Mutating a nanobody against a MaoC-like domain-containing protein

The target was a MaoC-like domain-containing protein from Alphaproteobacteria.

Target sequence: MTPSTKLYFEDIEAGMTFTTGSITIDATEIRSFARKFDPQPYHLDREAADASLFGGLCASGWHVCALMMRMLSDCLDDAGFVMLGNDNVPWLQWRMPVFENDVLRATVSVADCVADHQDGDTAQDDQAGDVVCDVTVLNQADKKVMILNTVLRVARRTAGASTGGQTS

Starting nanobody: QVKLEESGGGLVQAGRSLRLSCAASEHIDSLFIVGWFRQAPGKERESVAVIYGDEGGTSYADSVKGRFTISRDNAKKTLYLQMNSLKPEDTAVYYCAAVQDAFFGSQSWGQGTQVTVSS

A model of the two together, with the target as the first chain:
Amino acid sequence: MTPSTKLYFEDIEAGMTFTTGSITIDATEIRSFARKFDPQPYHLDREAADASLFGGLCASGWHVCALMMRMLSDCLDDAGFVMLGNDNVPWLQWRMPVFENDVLRATVSVADCVADHQDGDTAQDDQAGDVVCDVTVLNQADKKVMILNTVLRVARRTAGASTGGQTS
Amino acid sequence: QVKLEESGGGLVQAGRSLRLSCAASEHIDSLFIVGWFRQAPGKERESVAVIYGDEGGTSYADSVKGRFTISRDNAKKTLYLQMNSLKPEDTAVYYCAAVQDAFFGSQSWGQGTQVTVSS
Repeated sequence: MTPSTKLYFEDIEAGMTFTTGSITIDATEIRSFARKFDPQPYHLDREAADASLFGGLCASGWHVCALMMRMLSDCLDDAGFVMLGNDNVPWLQWRMPVFENDVLRATVSVADCVADHQDGDTAQDDQAGDVVCDVTVLNQADKKVMILNTVLRVARRTAGASTGGQTS
Repeated sequence: QVKLEESGGGLVQAGRSLRLSCAASEHIDSLFIVGWFRQAPGKERESVAVIYGDEGGTSYADSVKGRFTISRDNAKKTLYLQMNSLKPEDTAVYYCAAVQDAFFGSQSWGQGTQVTVSS
């Protein structure tokens, strides 16, 4: 049985893994982003970058975050995650520069699935659970360029998902 | 700020080897970038070899590729540069340098150690 369907909170468990598609980044994109948002010489000028500790023209770390989010979003959509939101990113670390013409991909590992505990005031929290993911962004040489933990809010199946016992 | 101190420089004949050490005040794998740079008389400082992050990805200048090897001992907080098949063109002051974190790119440099390669 292979229905390519939705993944609700109850369908997700720790240890599940997903691999995103790849994105190639070029110098034009690197400079365009940096000119607007992070105008450091090593993100803009190849000669300055080559002379810097970075060792070559490289993307802003914030640009890498944007690329990661695109890869993650596409991956979760393709996997069928019924997303309600992204609560937070408890931590994120850049591990090495991303250079022009690098090819990025990411792996997504479900670290934990946390059912929201209701207090008496927030009944709508019954609609979702938290899926805690570890995300690793890798380059074409399988080196980690960025790692992060992110918390996804994933919808529960609507109340009363029918099984043999639901008439009780 | 990380403190860096180079050692191991000296006079060496062409074709021979030399190993440089850099003592750091922090574990090497906690630094975003760490590496060796050199400056020959009358020239600008240039990158020689770099290690990135805890994964140990490396980059080498074309002029030293295949002859020099960068490595680290994280427990001893030490970065190394093994320089084989030395040429007179390798004569320079060699510096250890680091970027402590990615966000603001704070840079630290050692005082340098002289390497002189005689023909």

None of these binders was made or tested; every structure and binding effect is a prediction.

The first step paired I33F/Q107K, numbered sequentially along the nanobody rather than by an antibody scheme. The starting design, our template, was predicted to remain the better binder. Its I33, in CDR1, lay against target L53 and F54, and its Q107, in CDR3, against L53. The mutant had no reliable pose, so we could not tell whether the ring or the charge was responsible.

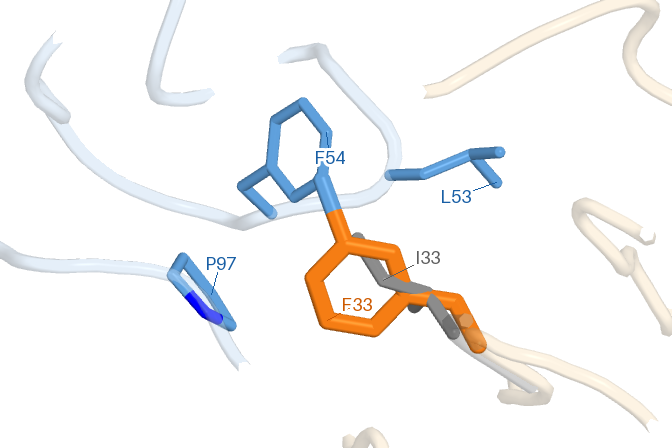
I33F beside target L53, F54 and P97, with the old side chain gray, the new one orange and target residues blue. The close-ups each come from a single predicted structure, whose polar contacts are dashed; the text counts only contacts that most of the models share.

Next came G53N in CDR2, whose predicted grip was about as tight as before. The glycine had only grazed target R95, while the asparagine leaned on it and hydrogen-bonded to its backbone. The backbone of binder F104 also bonded to target Y42. These additions brought no clear benefit, and the template stayed.

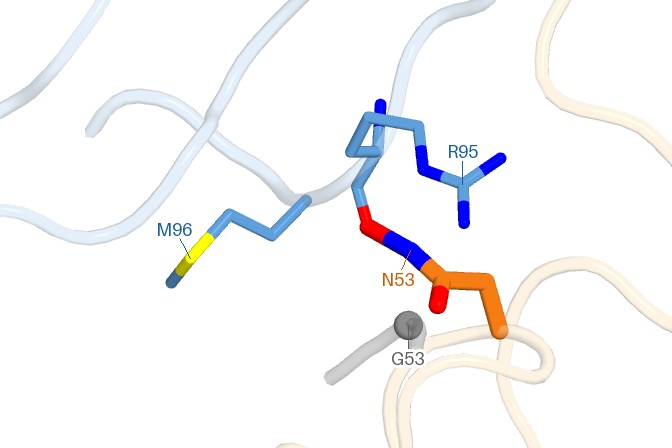
G53N beside target R95 and M96.

A98S, in CDR3, left modelled binding essentially as it was. Alanine and serine both merely brushed target L53, so the added hydroxyl apparently had little to do. We kept the alanine.

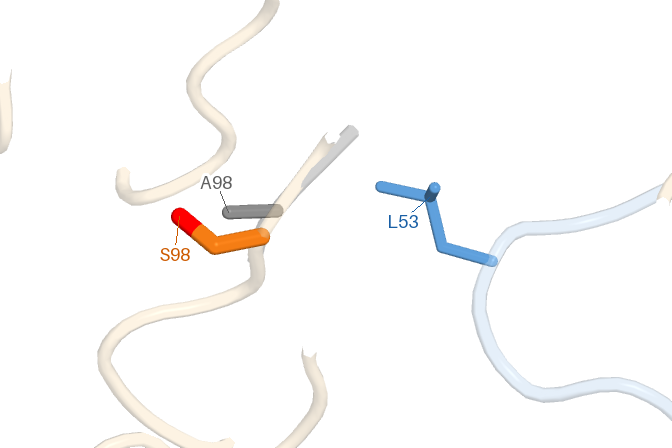
A98S beside target L53.

For I33T, the computed outcome against the template was a wash. Threonine kept the contact with target L53 and hydrogen-bonded to its backbone, but gave up target F54. Meanwhile, binder E55 gained packing and a backbone hydrogen bond with target K143. The new contacts may have offset the lost hydrophobic one, and isoleucine remained.

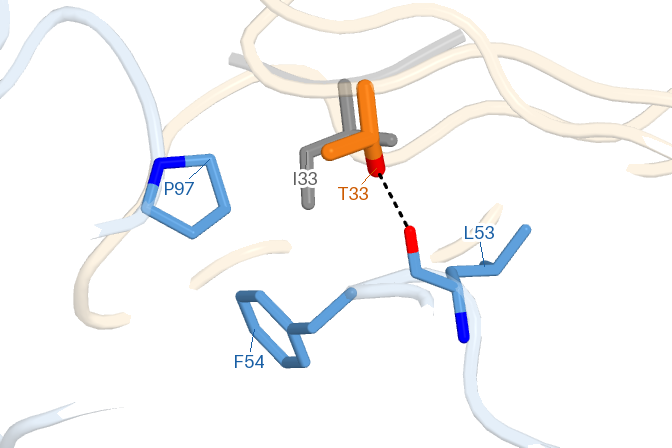
I33T beside target L53, F54 and P97.

With I33L/Q107Y, the template was predicted to bind better than the mutant. Both original residues had rested on target L53, and replacing them again left no trustworthy pose. Since threonine alone had been tolerated at 33, Q107 was a suspect, though it was never mutated by itself.

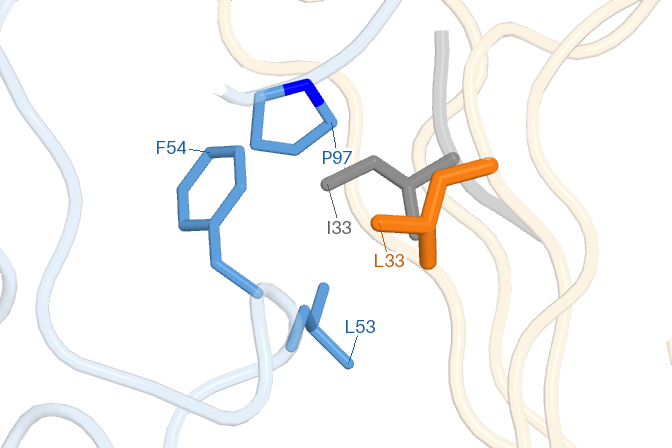
I33L beside target L53, F54 and P97.

The V50L/F103P variant's modelled grip was tighter than before. In CDR2, V50 had just grazed target L53, and the longer leucine extended that light touch to S52, F54 and G55. In CDR3, F103 had lain against target W62 and W94, and proline kept W94. Proline restricts the backbone and may have steadied the loop, but neither mutation could be credited alone. The pair became the new template.

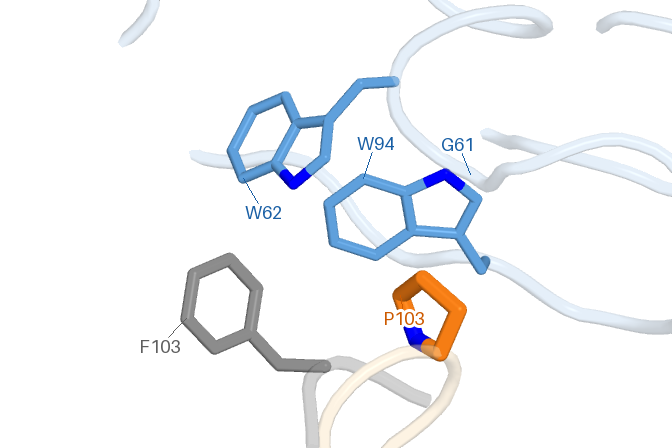
F103P beside target G61, W62 and W94.

G57V, in CDR2, strengthened predicted binding. Glycine had made no lasting contact, whereas valine settled against target M96 and K143, and binder E55 also reached K143. Methionine and the hydrocarbon stem of lysine both suit a small hydrophobic partner, which plausibly explained the gain. The valine was carried forward.

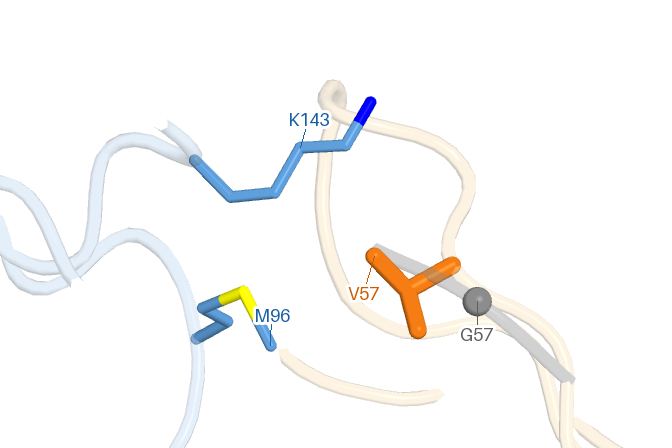
G57V beside target M96 and K143.

For A102G, in CDR3, the computed outcome was a gain. Alanine had touched target W94, and glycine made no steady contact at all. Its neighbours shifted, however: binder P103 picked up target F54 at the expense of contact with W62, and binder F104 came to rest on target G61 and W62. Glycine's backbone freedom probably let the loop seat those rings better, and it joined the template.

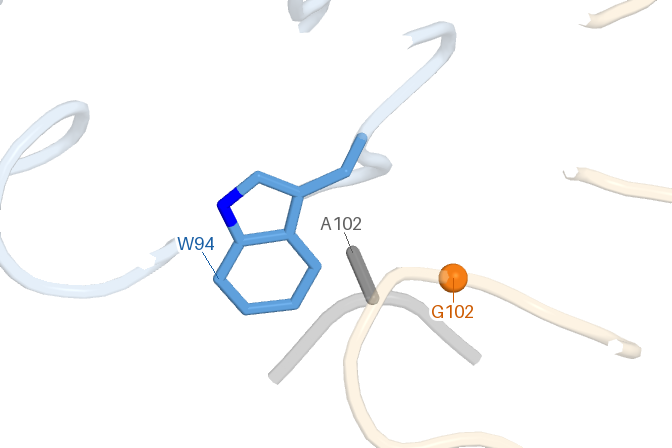
A102G beside target W94.

With G105I, further along CDR3, the template was expected to stay the better binder. Isoleucine reached target F54, where glycine had touched nothing consistently, but binder F104 came away from target G61 and W94. The new contact seemed to cost a more useful fit next door, so the glycine stayed.

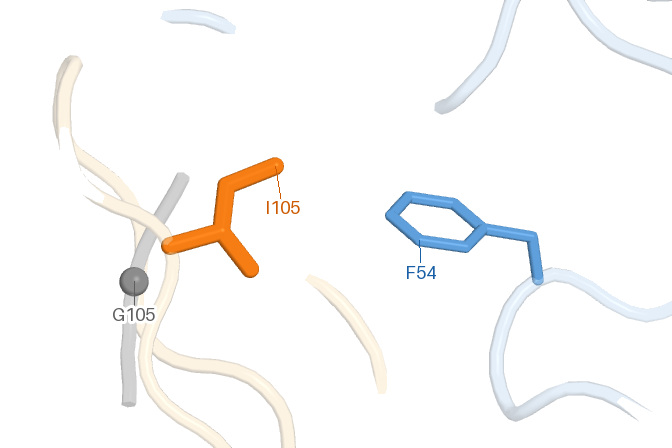
G105I beside target F54.

The L31N variant, mutated in CDR1, had a looser predicted grip. Neither leucine nor asparagine made steady contact with the target, so the contacts did not explain the loss. We kept L31.

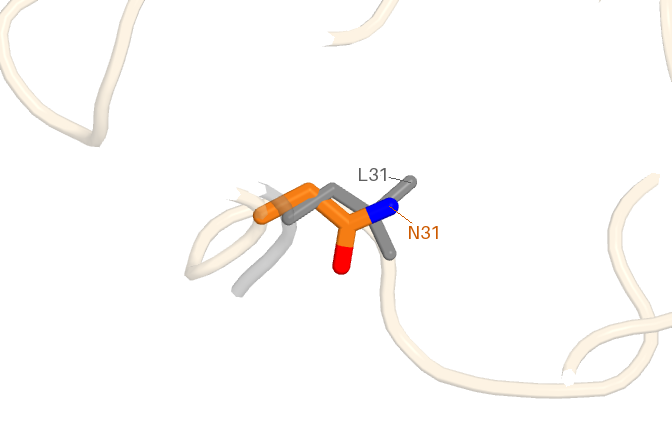
L31N, with no target residue close enough to be drawn.

G53V, back in CDR2, strengthened modelled binding. Glycine had grazed target R95, and valine made no lasting contact. Yet binder D54 traded its salt bridge with R95 for packing and a backbone hydrogen bond there, plus a hydrogen bond to target Q93. Binder F32 lost target F54 and W94. Asparagine at 53 had made no difference on an earlier template, so perhaps valine's branched shape specifically helped position D54. This became the template.

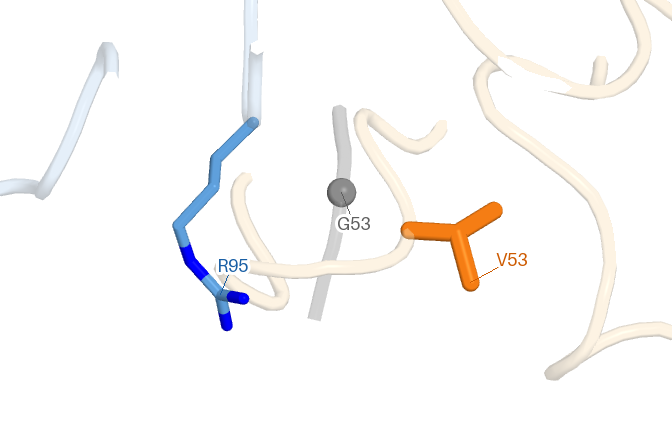
G53V beside target R95.

For D101L, in CDR3, the predicted outcome was a large loss. Neither residue held a steady contact with the target, but over in CDR2, D54 lost its hydrogen bonds to target Q93 and R95, and E55 slipped off R95. The aspartate may have supported the binding loops' conformation, or contributed through its charge. It was retained.

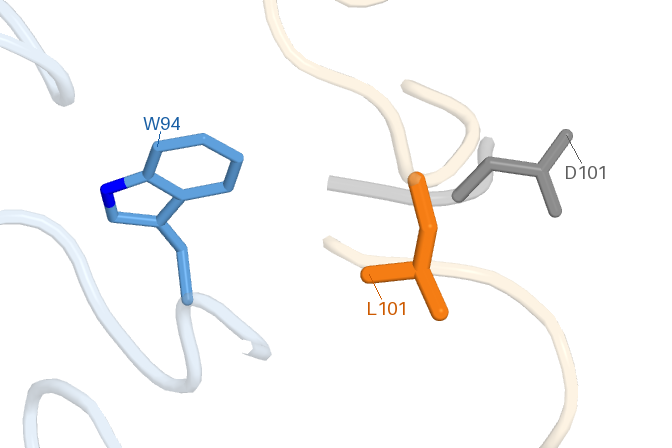
D101L beside target W94.

L31N then returned on the updated template, which was again predicted to be the better binder. Position 31 still made no steady contact. Binder F32 regained target F54, but binder I33 lost target P97 and binder D54 lost its bond to target Q93. The repeated loss suggested that leucine helped shape CDR1, and it stayed.

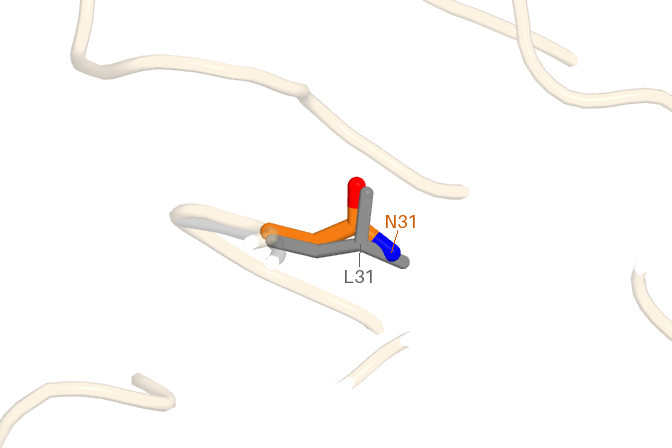
L31N, with no target residue near enough to be shown.

The F32K/D54N variant's computed grip was looser than before. The F32 ring had covered target R95, M96 and P97, and lysine exchanged that for a hydrogen bond to the W94 backbone. N54 held on to target R95 and added a bond to its backbone, but lost Q93. Binder E55 also left target R95, and binder F104 left target G61 and W94. Lost ring packing and a more positive charge near an arginine were both plausible causes, and we dropped the pair.

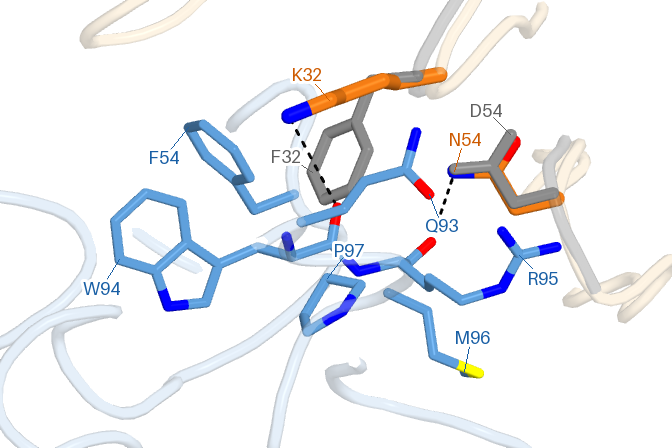
F32K/D54N beside target F54, Q93, W94, R95, M96 and P97.

V99Y/F104Y, both in CDR3, weakened predicted binding. V99 had rested on target L53, and tyrosine added F54. But where F104 had fitted against target G61, W62 and W94, Y104 only skimmed the tryptophans. Binder I33 also lost target P97, and binder D54 lost target Q93. The hydroxyl at 104 may have suited that aromatic patch poorly, although bulk at 99 could equally have disturbed it. The template was unchanged.

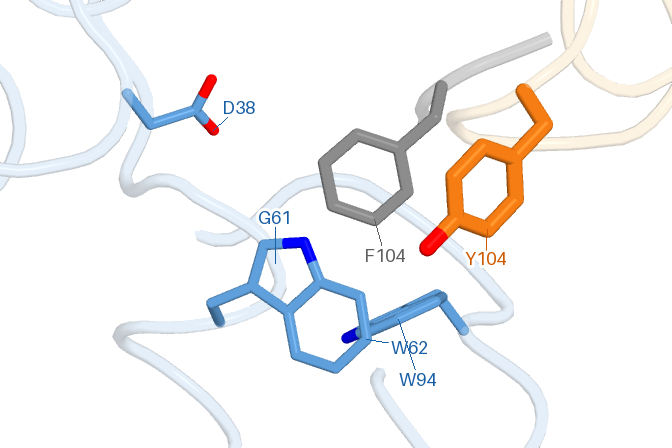
F104Y beside target D38, G61, W62 and W94.

For F32Y/V99L, the modelled outcome against the template was a gain. Tyrosine kept the ring contact with target R95 and M96 while giving up P97. Leucine at 99 moved that position's contact from target L53 to F54, which binder P103 also picked up. Better hydrophobic coverage of F54 was a reasonable explanation, but the two mutations were not separated. Both were kept.

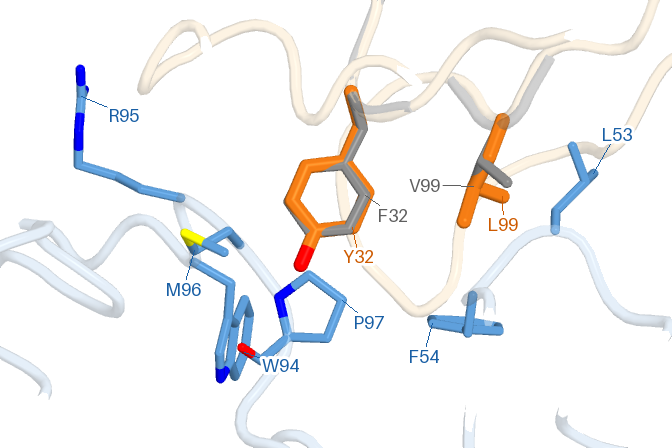
F32Y/V99L beside target L53, F54, W94, R95, M96 and P97.

That left F32Y/V50L/G53V/G57V/V99L/A102G/F103P as the best design overall. It was predicted to bind far better than the start, with a confidently modelled interface.

Final nanobody: QVKLEESGGGLVQAGRSLRLSCAASEHIDSLYIVGWFRQAPGKERESVALIYVDEGVTSYADSVKGRFTISRDNAKKTLYLQMNSLKPEDTAVYYCAALQDGPFGSQSWGQGTQVTVSS

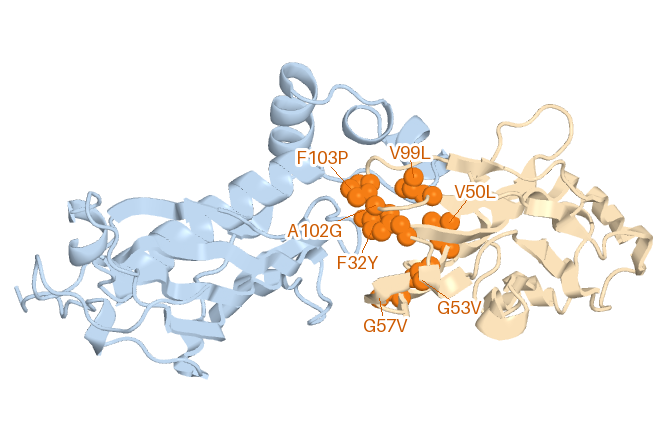
The final complex, with the target pale blue, the binder pale orange and side chains that differ from the start as orange spheres.

So what did this target want? The predictions favored hydrophobic cover for its L53 and F54 loop, supplied by binder I33, F37, A97, L99 and P103, with Q107 alongside. They favored phenylalanine at binder 104 against target G61, W62 and W94, flanked by the small or turn-forming G102, P103 and G105. Along target R95 to F99, they favored aromatic rings at binder 32 and 52, with Y52 also bonding to the target's F54 backbone, and a valine at 57 against target M96 and K143. The favored polar partners were acidic: binder D54 hydrogen-bonded to target Q93 and R95, while binder E55 formed a salt bridge with R95 and reached K143 and K144.

The predictions argued against isoleucine at binder 105, and against the paired mutations at 33 and 107, F32K/D54N and V99Y/F104Y. They also favored keeping binder L31, V53 and especially D101, even though none held a steady contact with the target. An added contact tended not to pay when it displaced a neighbouring ring.